Designing a nanobody against a DeoR family transcriptional regulator

How does a binder cover a surface where oily side chains lie among charged and polar groups? Burying the oily ones is favorable, but any polar group stripped of water needs a new hydrogen-bond partner. That is the problem posed by this site on a DeoR family transcriptional regulator from Parabacteroides, whose sequence here may represent only one domain.

Target: MSESMTETKLTERQMKMLNLIKELPTITAKKMSETLSVSQRTVERDLSTLKNKGVLMREGKDNDGLWQILITMG

Starting nanobody: QVQLVESGGGLVRPGGSLRLSCAASGSTSGIPGMGWYRQAPGKQRELVARIPDERKTIYADSVKGRFTISRDNAKNAVYLQMNSLKPEDTAVYYCNAFVEGDTITIYWGQGTQVTVSS

Computed backbone of the complex, before any changes:
Amino acid sequence: MSESMTETKLTERQMKMLNLIKELPTITAKKMSETLSVSQRTVERDLSTLKNKGVLMREGKDNDGLWQILITMG
Amino acid sequence: QVQLVESGGGLVRPGGSLRLSCAASGSTSGIPGMGWYRQAPGKQRELVARIPDERKTIYADSVKGRFTISRDNAKNAVYLQMNSLKPEDTAVYYCNAFVEGDTITIYWGQGTQVTVSS
């Protein structure tokens, strides 16, 4: 069962988050949560998931960093 | 559907070199970018290198100058030349690719072990 993680699709919310990051790479988890009408905890969980899927990374210092999208969109 | 198969891992002494290969098969039309990630025991998977479809490359700071990613579009393959290997490079190395459709689908290989023993 665990060996079958060779294909993963992004959820609609995760795609919306990537579009927000594309438009503003410095966007905070708080701002994304407000825009998407979900809890900040939910956004932070999705960010961790996107990092683990190899889609996203954080550049720079924790407070002053920005998001880098690691895949081509569009 | 896309399947990714990594090869080229192994055991090497510090300062040595390895060349990883990742072959993609299946519906490969429109695969815009491929990359290499690694995961050491007890750590999160991290970027090593990506090569998008525009011939730009992205490297993790820890491998810049030592690793080179390249691709062969005719074979739908991506390669990672790893030089000046260090014990810190020890990890399972994963190839990945993405395919755009109704959403973005991420494909991962099963991984190849690289061990740098000192």

Every structure and every change in binding described here comes from computation, not experiment. Residues are numbered sequentially along each chain, not by an antibody scheme. Substitutions are always in the nanobody, and each variant is compared with the parent, the best design up to that point. The starting design has no reliably modelled position on the target.

1. What does Ile104Phe, in CDR3, do for the starting design? Prediction: The variant is inferior by the score. A branched aliphatic side chain becomes a larger aromatic one, but neither design docks convincingly, so there are no contacts to explain the difference.

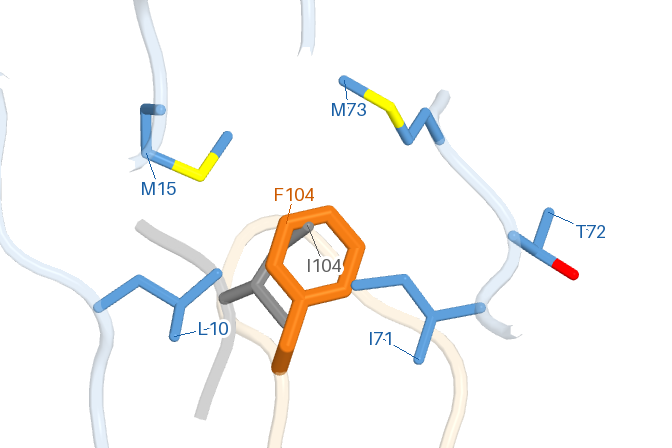
Ile104Phe near target Leu10, Met15 and Ile71, with the old side chain gray, the new one orange and target residues blue. Throughout, dashed lines are the polar contacts of just the one model drawn; the discussion ignores those that don't recur across predictions.

2. How do Pro52Ile and Lys56Arg in CDR2 fare together with Ile106Ser in CDR3? Prediction: They are expected to impair binding. The complex remains uncertain, and the loss cannot be assigned to any one substitution. The starting design stays the parent.

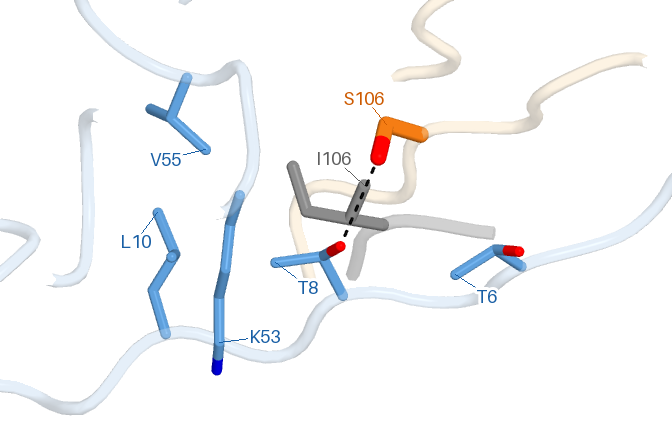
Ile106Ser with target Thr8, Leu10, Lys53 and Val55.

3. What follows from Arg55Leu in CDR2, combined with Phe98Leu and Glu100Tyr in CDR3? Prediction: Modelled affinity increases, and all three substitutions are carried forward. A defined complex now appears. Leu98 rests against target Ile71, while Tyr100 lies against target Thr72 and hydrogen-bonds to its backbone. The nanobody's Leu55 makes no consistent contact. A less charged surface may suit this largely nonpolar stretch, although no single substitution can claim the gain.

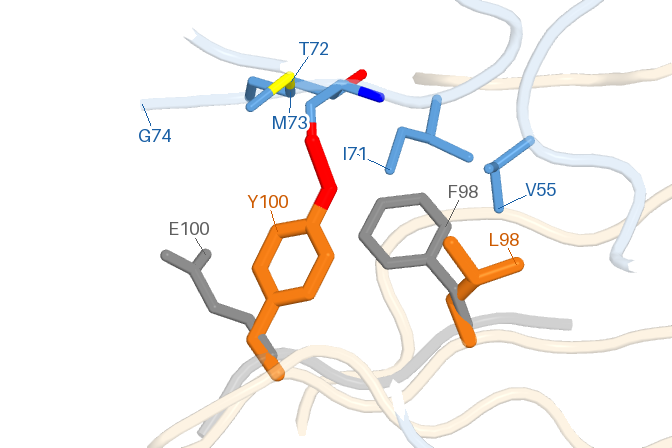
Phe98Leu and Glu100Tyr with target Val55, Ile71 and Thr72.

4. What happens when CDR3 takes Tyr100Gln, Ile104Lys and Thr105Ala? Prediction: The variant is far inferior by the score and no longer docks reliably. In the parent, Tyr100 engages target Thr72, Ile104 nestles among target Leu10, Met15 and Ile71, and Thr105 touches target Glu7 and hydrogen-bonds to target Lys9. A charge in the oily pocket at 104 is a plausible cause, but the other substitutions could contribute.

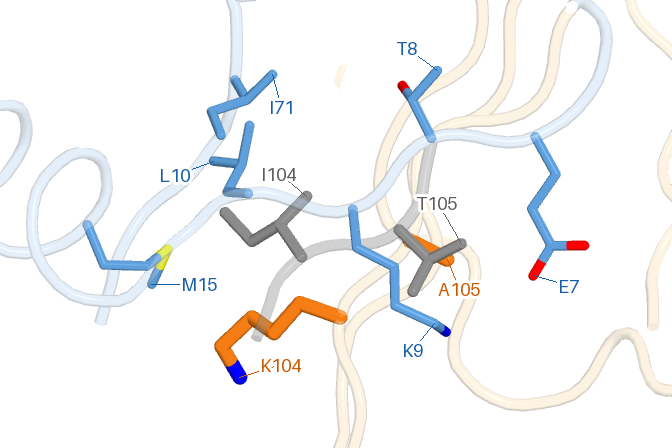
Ile104Lys and Thr105Ala, laid onto the parent's pose, with target Glu7, Lys9, Leu10, Met15 and Ile71.

5. And Arg50Ile in CDR2, with Thr103Glu and Thr105Ile in CDR3? Prediction: Computed affinity decreases sharply, and the binding mode becomes uncertain. Each original side chain both packs and hydrogen-bonds: Arg50 bonds to the backbone of target Leu70, Thr103 to the backbone of target Leu10, and Thr105 to target Lys9. Isoleucine cannot supply such side-chain bonds, and glutamate is a poor donor, so the combined loss may be responsible.

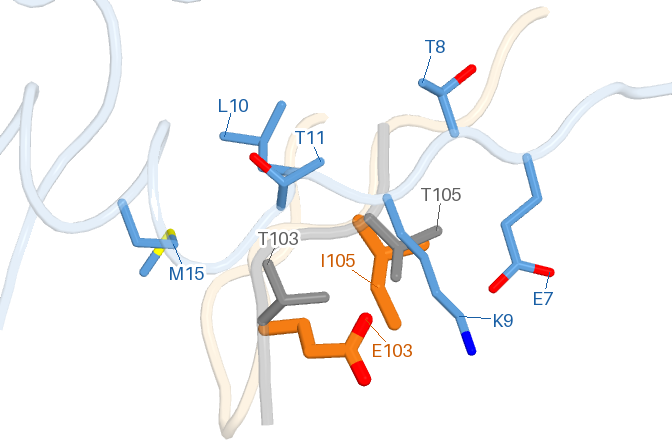
Thr103Glu and Thr105Ile with target Glu7, Lys9, Leu10 and Met15.

6. What does Pro52Ile do by itself in CDR2? Prediction: It is expected to impair binding severely. The parent's Pro52 sits against target Ile71, and its backbone hydrogen-bonds to target Thr72. With isoleucine, no dependable complex emerges. Both residues are nonpolar, so the likelier issue is shape, since proline's ring restrains the backbone and may hold the loop in position.

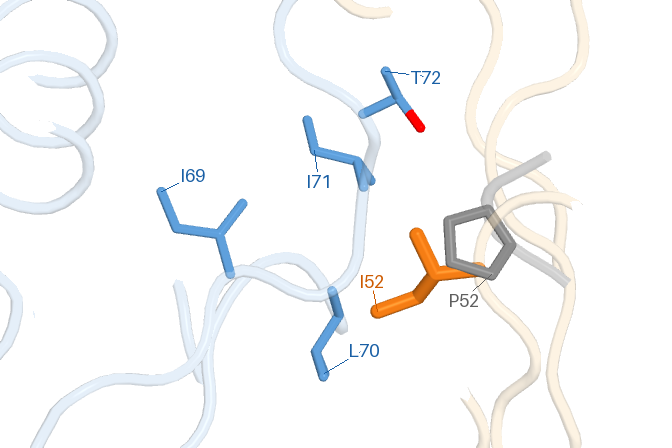
Pro52Ile with target Leu70, Ile71 and Thr72.

7. How does Tyr100Arg in CDR3 compare with the parent? Prediction: It is superior by the score and becomes the new parent. Position 100 gives up its contacts with target Thr72 and lies against target Ile71, which arginine's aliphatic stem can cover while its charge stays in water. Elsewhere, Leu98 gains target Gly54 and Val55, Ile58 gains target Met57, and Arg50 loses its hydrogen bond to target Leu70. The benefit may come from this wider resettling of the interface.

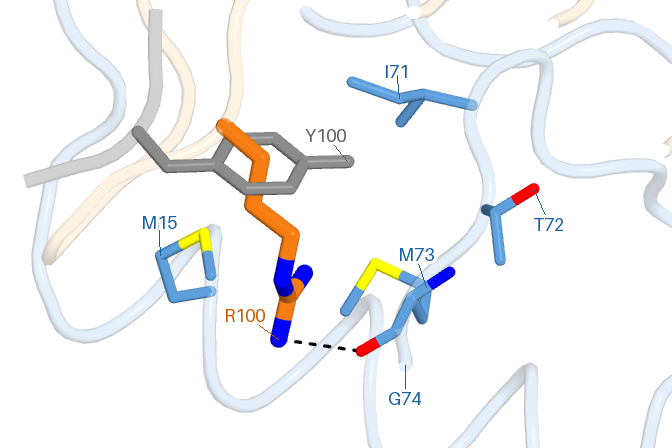
Tyr100Arg with target Ile71, Thr72 and Met73.

8. What does Ile106Ser do alone in CDR3? Prediction: Modelled affinity increases, and serine is kept. Isoleucine touches target Leu10, Lys53 and Val55. Serine retains only the Lys53 contact among these but adds a hydrogen bond to that residue's backbone, and the main-chain pairing with target Thr8 survives. The new bond apparently outweighs the lost packing, including that of framework Tyr37 against target Gly54. The same substitution was part of inferior variant 2, which shows how little a combination on another parent says about one member.

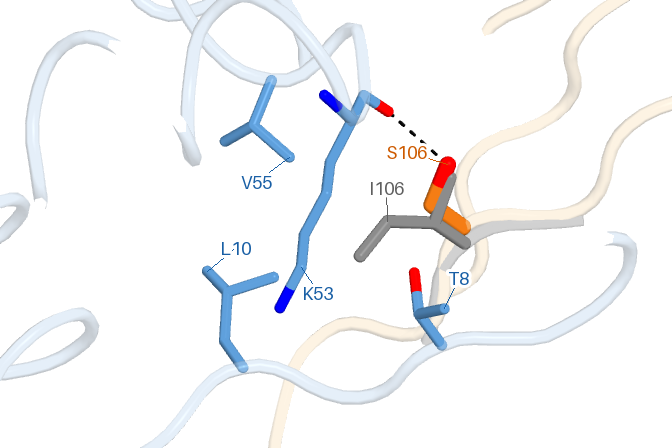
Ile106Ser with target Thr8, Leu10, Lys53 and Val55.

9. What comes of Pro52Arg and Ile58Trp in CDR2, plus Leu98Tyr in CDR3? Prediction: The set is expected to impair binding greatly, and it leaves no well-defined complex. In the parent, Pro52 only grazes target Leu70, Ile58 meets target Met57, and Leu98 fits among target Gly54, Val55, Leu70 and Ile71. Every replacement is larger, which suggests crowding without showing where.

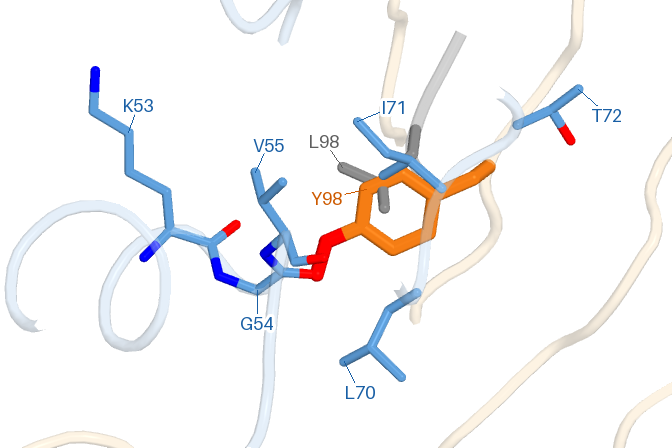
Leu98Tyr with target Gly54, Val55, Leu70 and Ile71.

10. What is the effect of Ser106Lys in CDR3? Prediction: Computed affinity decreases steeply, and the nanobody finds no settled position. Lysine removes the hydroxyl that can bond to the backbone of target Lys53 and brings a long, positive side chain beside that lysine. Poor fit and charge repulsion are both plausible.

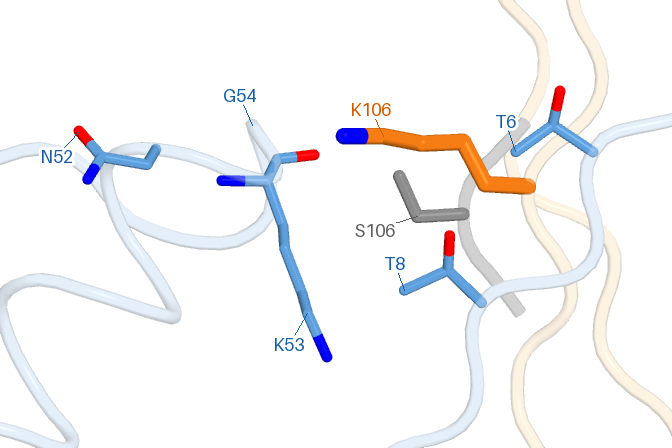
Ser106Lys with target Thr8, Asn52 and Lys53.

11. Does Ile104Val in CDR3 make a difference? Prediction: The variant is inferior by the score. Valine keeps the main-chain hydrogen bond to target Leu10 and still touches target Leu10, Met15 and Ile71, so the contacts alone do not explain the loss. Being one carbon smaller, it probably fills the pocket less completely.

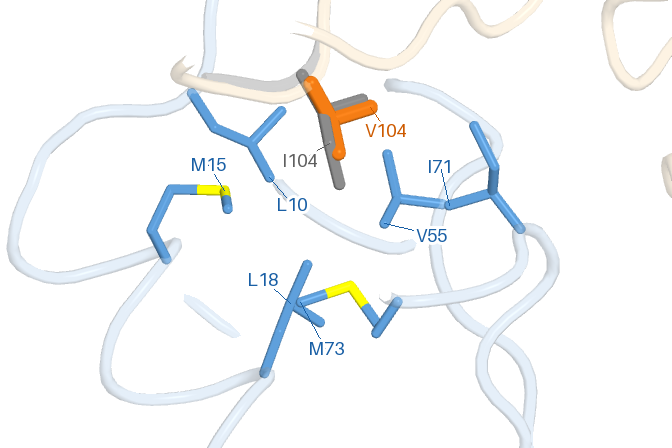
Ile104Val with target Leu10, Met15 and Ile71.

12. What about Tyr107Arg, at the end of CDR3? Prediction: Modelled affinity decreases greatly. Tyr107 lies against target Glu7, so arginine might seem to offer a salt bridge, yet no credible complex results. The flat ring may provide packing or loop support that a flexible side chain cannot, and a nearby opposite charge does not guarantee a gain.

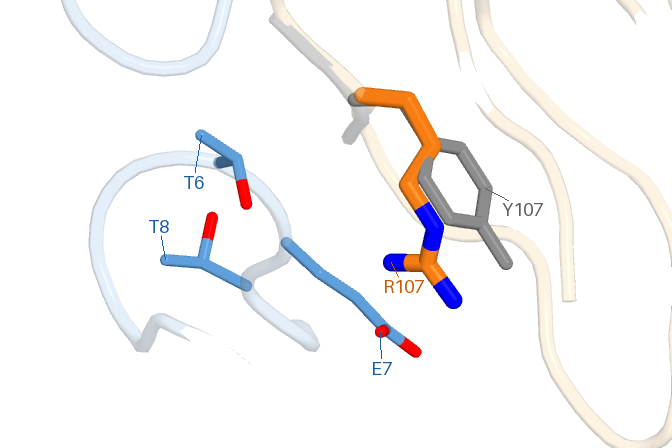
Tyr107Arg, laid onto the parent's pose, with target Thr6, Glu7 and Thr8.

13. How does CDR3 respond to Ser106Thr? Prediction: This substitution is expected to impair binding severely, and the docking becomes unreliable. Threonine keeps a hydroxyl, but its extra methyl may turn that group away from the backbone of target Lys53. Bulk alone is not a sufficient explanation, because the larger isoleucine allowed a defined complex in earlier parents. The size of the loss remains unexplained.

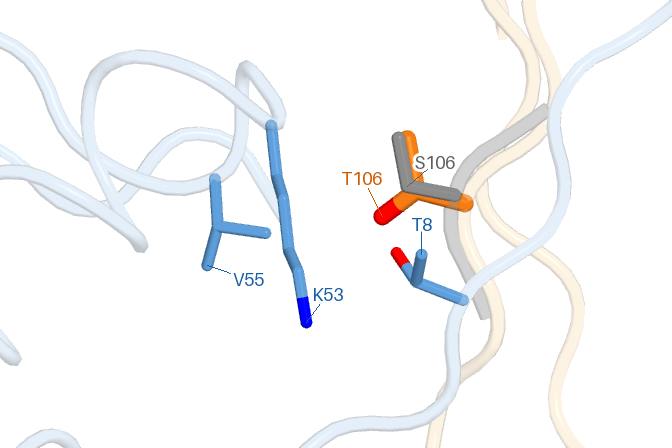
Ser106Thr with target Thr8, Lys53 and Val55.

14. Where do Asp53Thr in CDR2 and Leu98Ile and Ile104Val in CDR3 lead? Prediction: The variant is far inferior by the score, with no trustworthy binding mode. The parent's Asp53 hydrogen-bonds to both the side chain and the backbone of target Thr72, while Leu98 and Ile104 flank target Ile71. Ile104Val alone cost less and preserved the complex, so the changed polar group at 53 or the shifted branch at 98 probably adds to the damage.

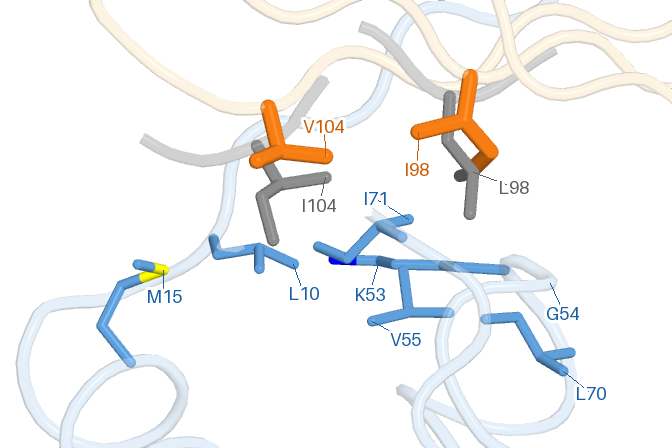
Leu98Ile and Ile104Val with target Leu10, Met15, Val55, Leu70 and Ile71.

15. What does Arg50Leu do in CDR2? Prediction: Computed affinity decreases markedly, and the complex loses definition. In this parent, Arg50 simply lies against target Leu70, a job that leucine might seem able to do. That contact does not account for the result, though arginine's reach or polar tip may matter. Variant 5, with isoleucine here, is consistent with that idea.

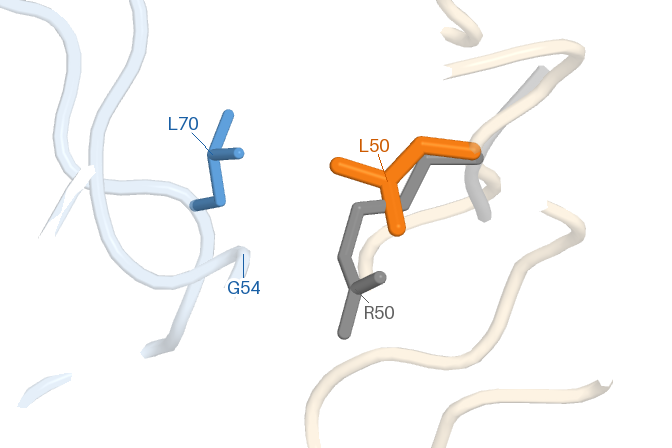
Arg50Leu with target Gly54 and Leu70.

16. How does Leu98Trp fare in CDR3? Prediction: It is far inferior by the score and cannot be placed on the target with confidence. Leucine occupies the space bounded by target Gly54, Val55, Leu70 and Ile71, where a rigid double ring is probably too large. The designs with phenylalanine or tyrosine here also lack a defined complex, although they differ at other positions too.

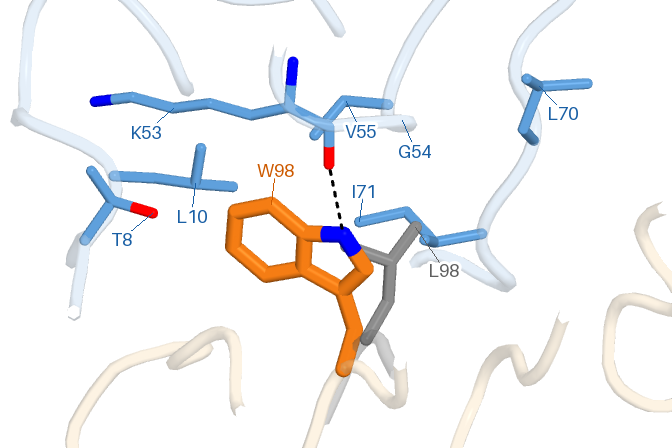
Leu98Trp with target Gly54, Val55, Leu70 and Ile71.

17. What follows from Gly33Ser in CDR1? Prediction: Serine is expected to improve binding and passes into the parent. Glycine makes no lasting contact, whereas serine hydrogen-bonds to the backbone of target Leu70 and touches target Ile71. Arg50 also gains a hydrogen bond to the backbone of target Gly54, and framework Trp108 gains one to that of target Asn52. A small polar side chain seems to fill a gap and help seat the whole binding face.

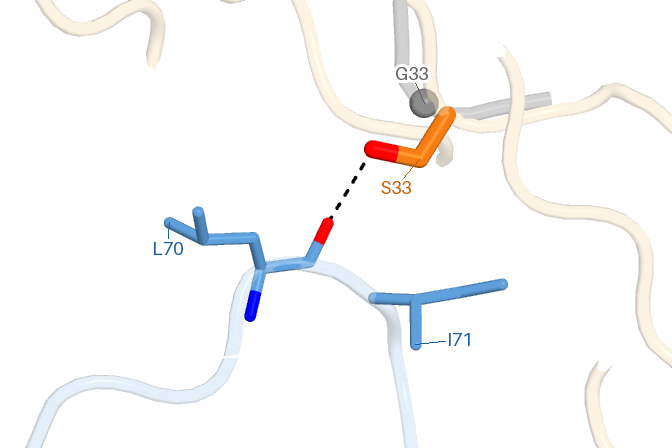
Gly33Ser with target Leu70 and Ile71.

18. And Ser33Trp, at the same CDR1 position? Prediction: Modelled affinity decreases drastically, and no reliable complex remains. Tryptophan removes the hydroxyl beside the backbone of target Leu70 and demands much more room next to target Ile71. Since both glycine and serine are accommodated, crowding is the likely cause.

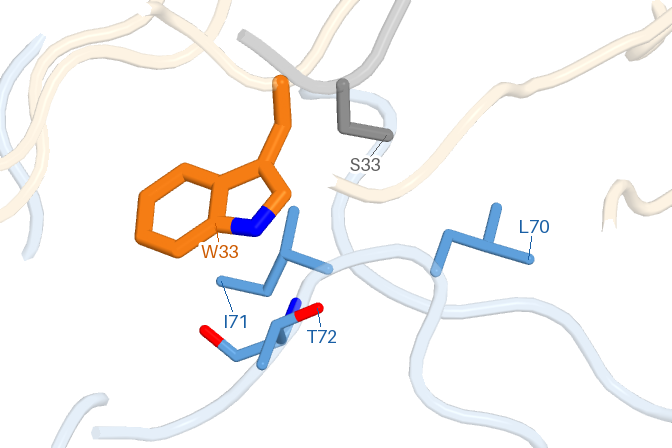
Ser33Trp with target Leu70, Ile71 and Thr72.

The best design overall is variant 17, which carries Gly33Ser, Arg55Leu, Phe98Leu, Glu100Arg and Ile106Ser. It is far superior to the start by the score, and its interface is modelled with confidence.

Final nanobody: QVQLVESGGGLVRPGGSLRLSCAASGSTSGIPSMGWYRQAPGKQRELVARIPDELKTIYADSVKGRFTISRDNAKNAVYLQMNSLKPEDTAVYYCNALVRGDTITSYWGQGTQVTVSS

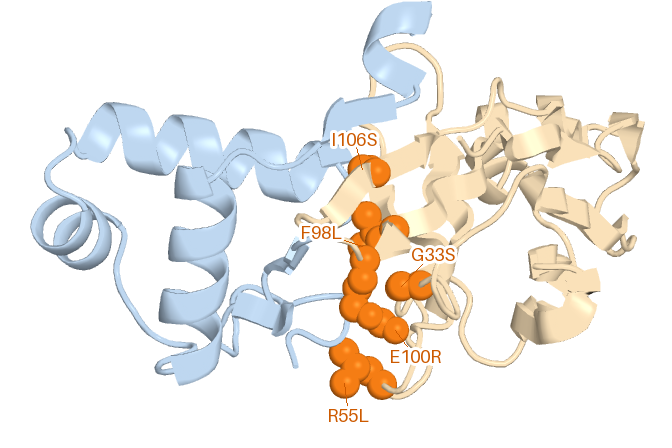
The whole final complex, with the target pale blue, the nanobody pale orange and the side chains that differ from the start as orange spheres.

What, then, does this target want? The predictions favor a binder that pairs with its backbone. The main chains of nanobody Ile104, Ser106 and Trp108 hydrogen-bond to target Leu10, Thr8 and Thr6, respectively, like neighboring strands in a sheet. Alongside them, Thr103, Thr105 and Tyr107 cover target Lys9 and Glu7.

They also favor closely fitted aliphatic packing around target Ile71, with leucine at 98, isoleucine at 104 and arginine at 100. Nanobody Leu55 joins this cluster, while Leu47 and Ile58 cover target Met57. Polar side chains then satisfy the target's backbone: Ser33 at Leu70, Arg50 at Gly54, Asp53 at Thr72, and Asn96 and Ser106 at Lys53.

The predictions disfavor tryptophan at 33 or 98, valine at 104, and lysine or even threonine at 106. They also argue against trading Arg50 for leucine, Pro52 for isoleucine or Tyr107 for arginine. On this surface, the modelled gains go with precise fit and well-placed hydrogen bonds more than with added bulk.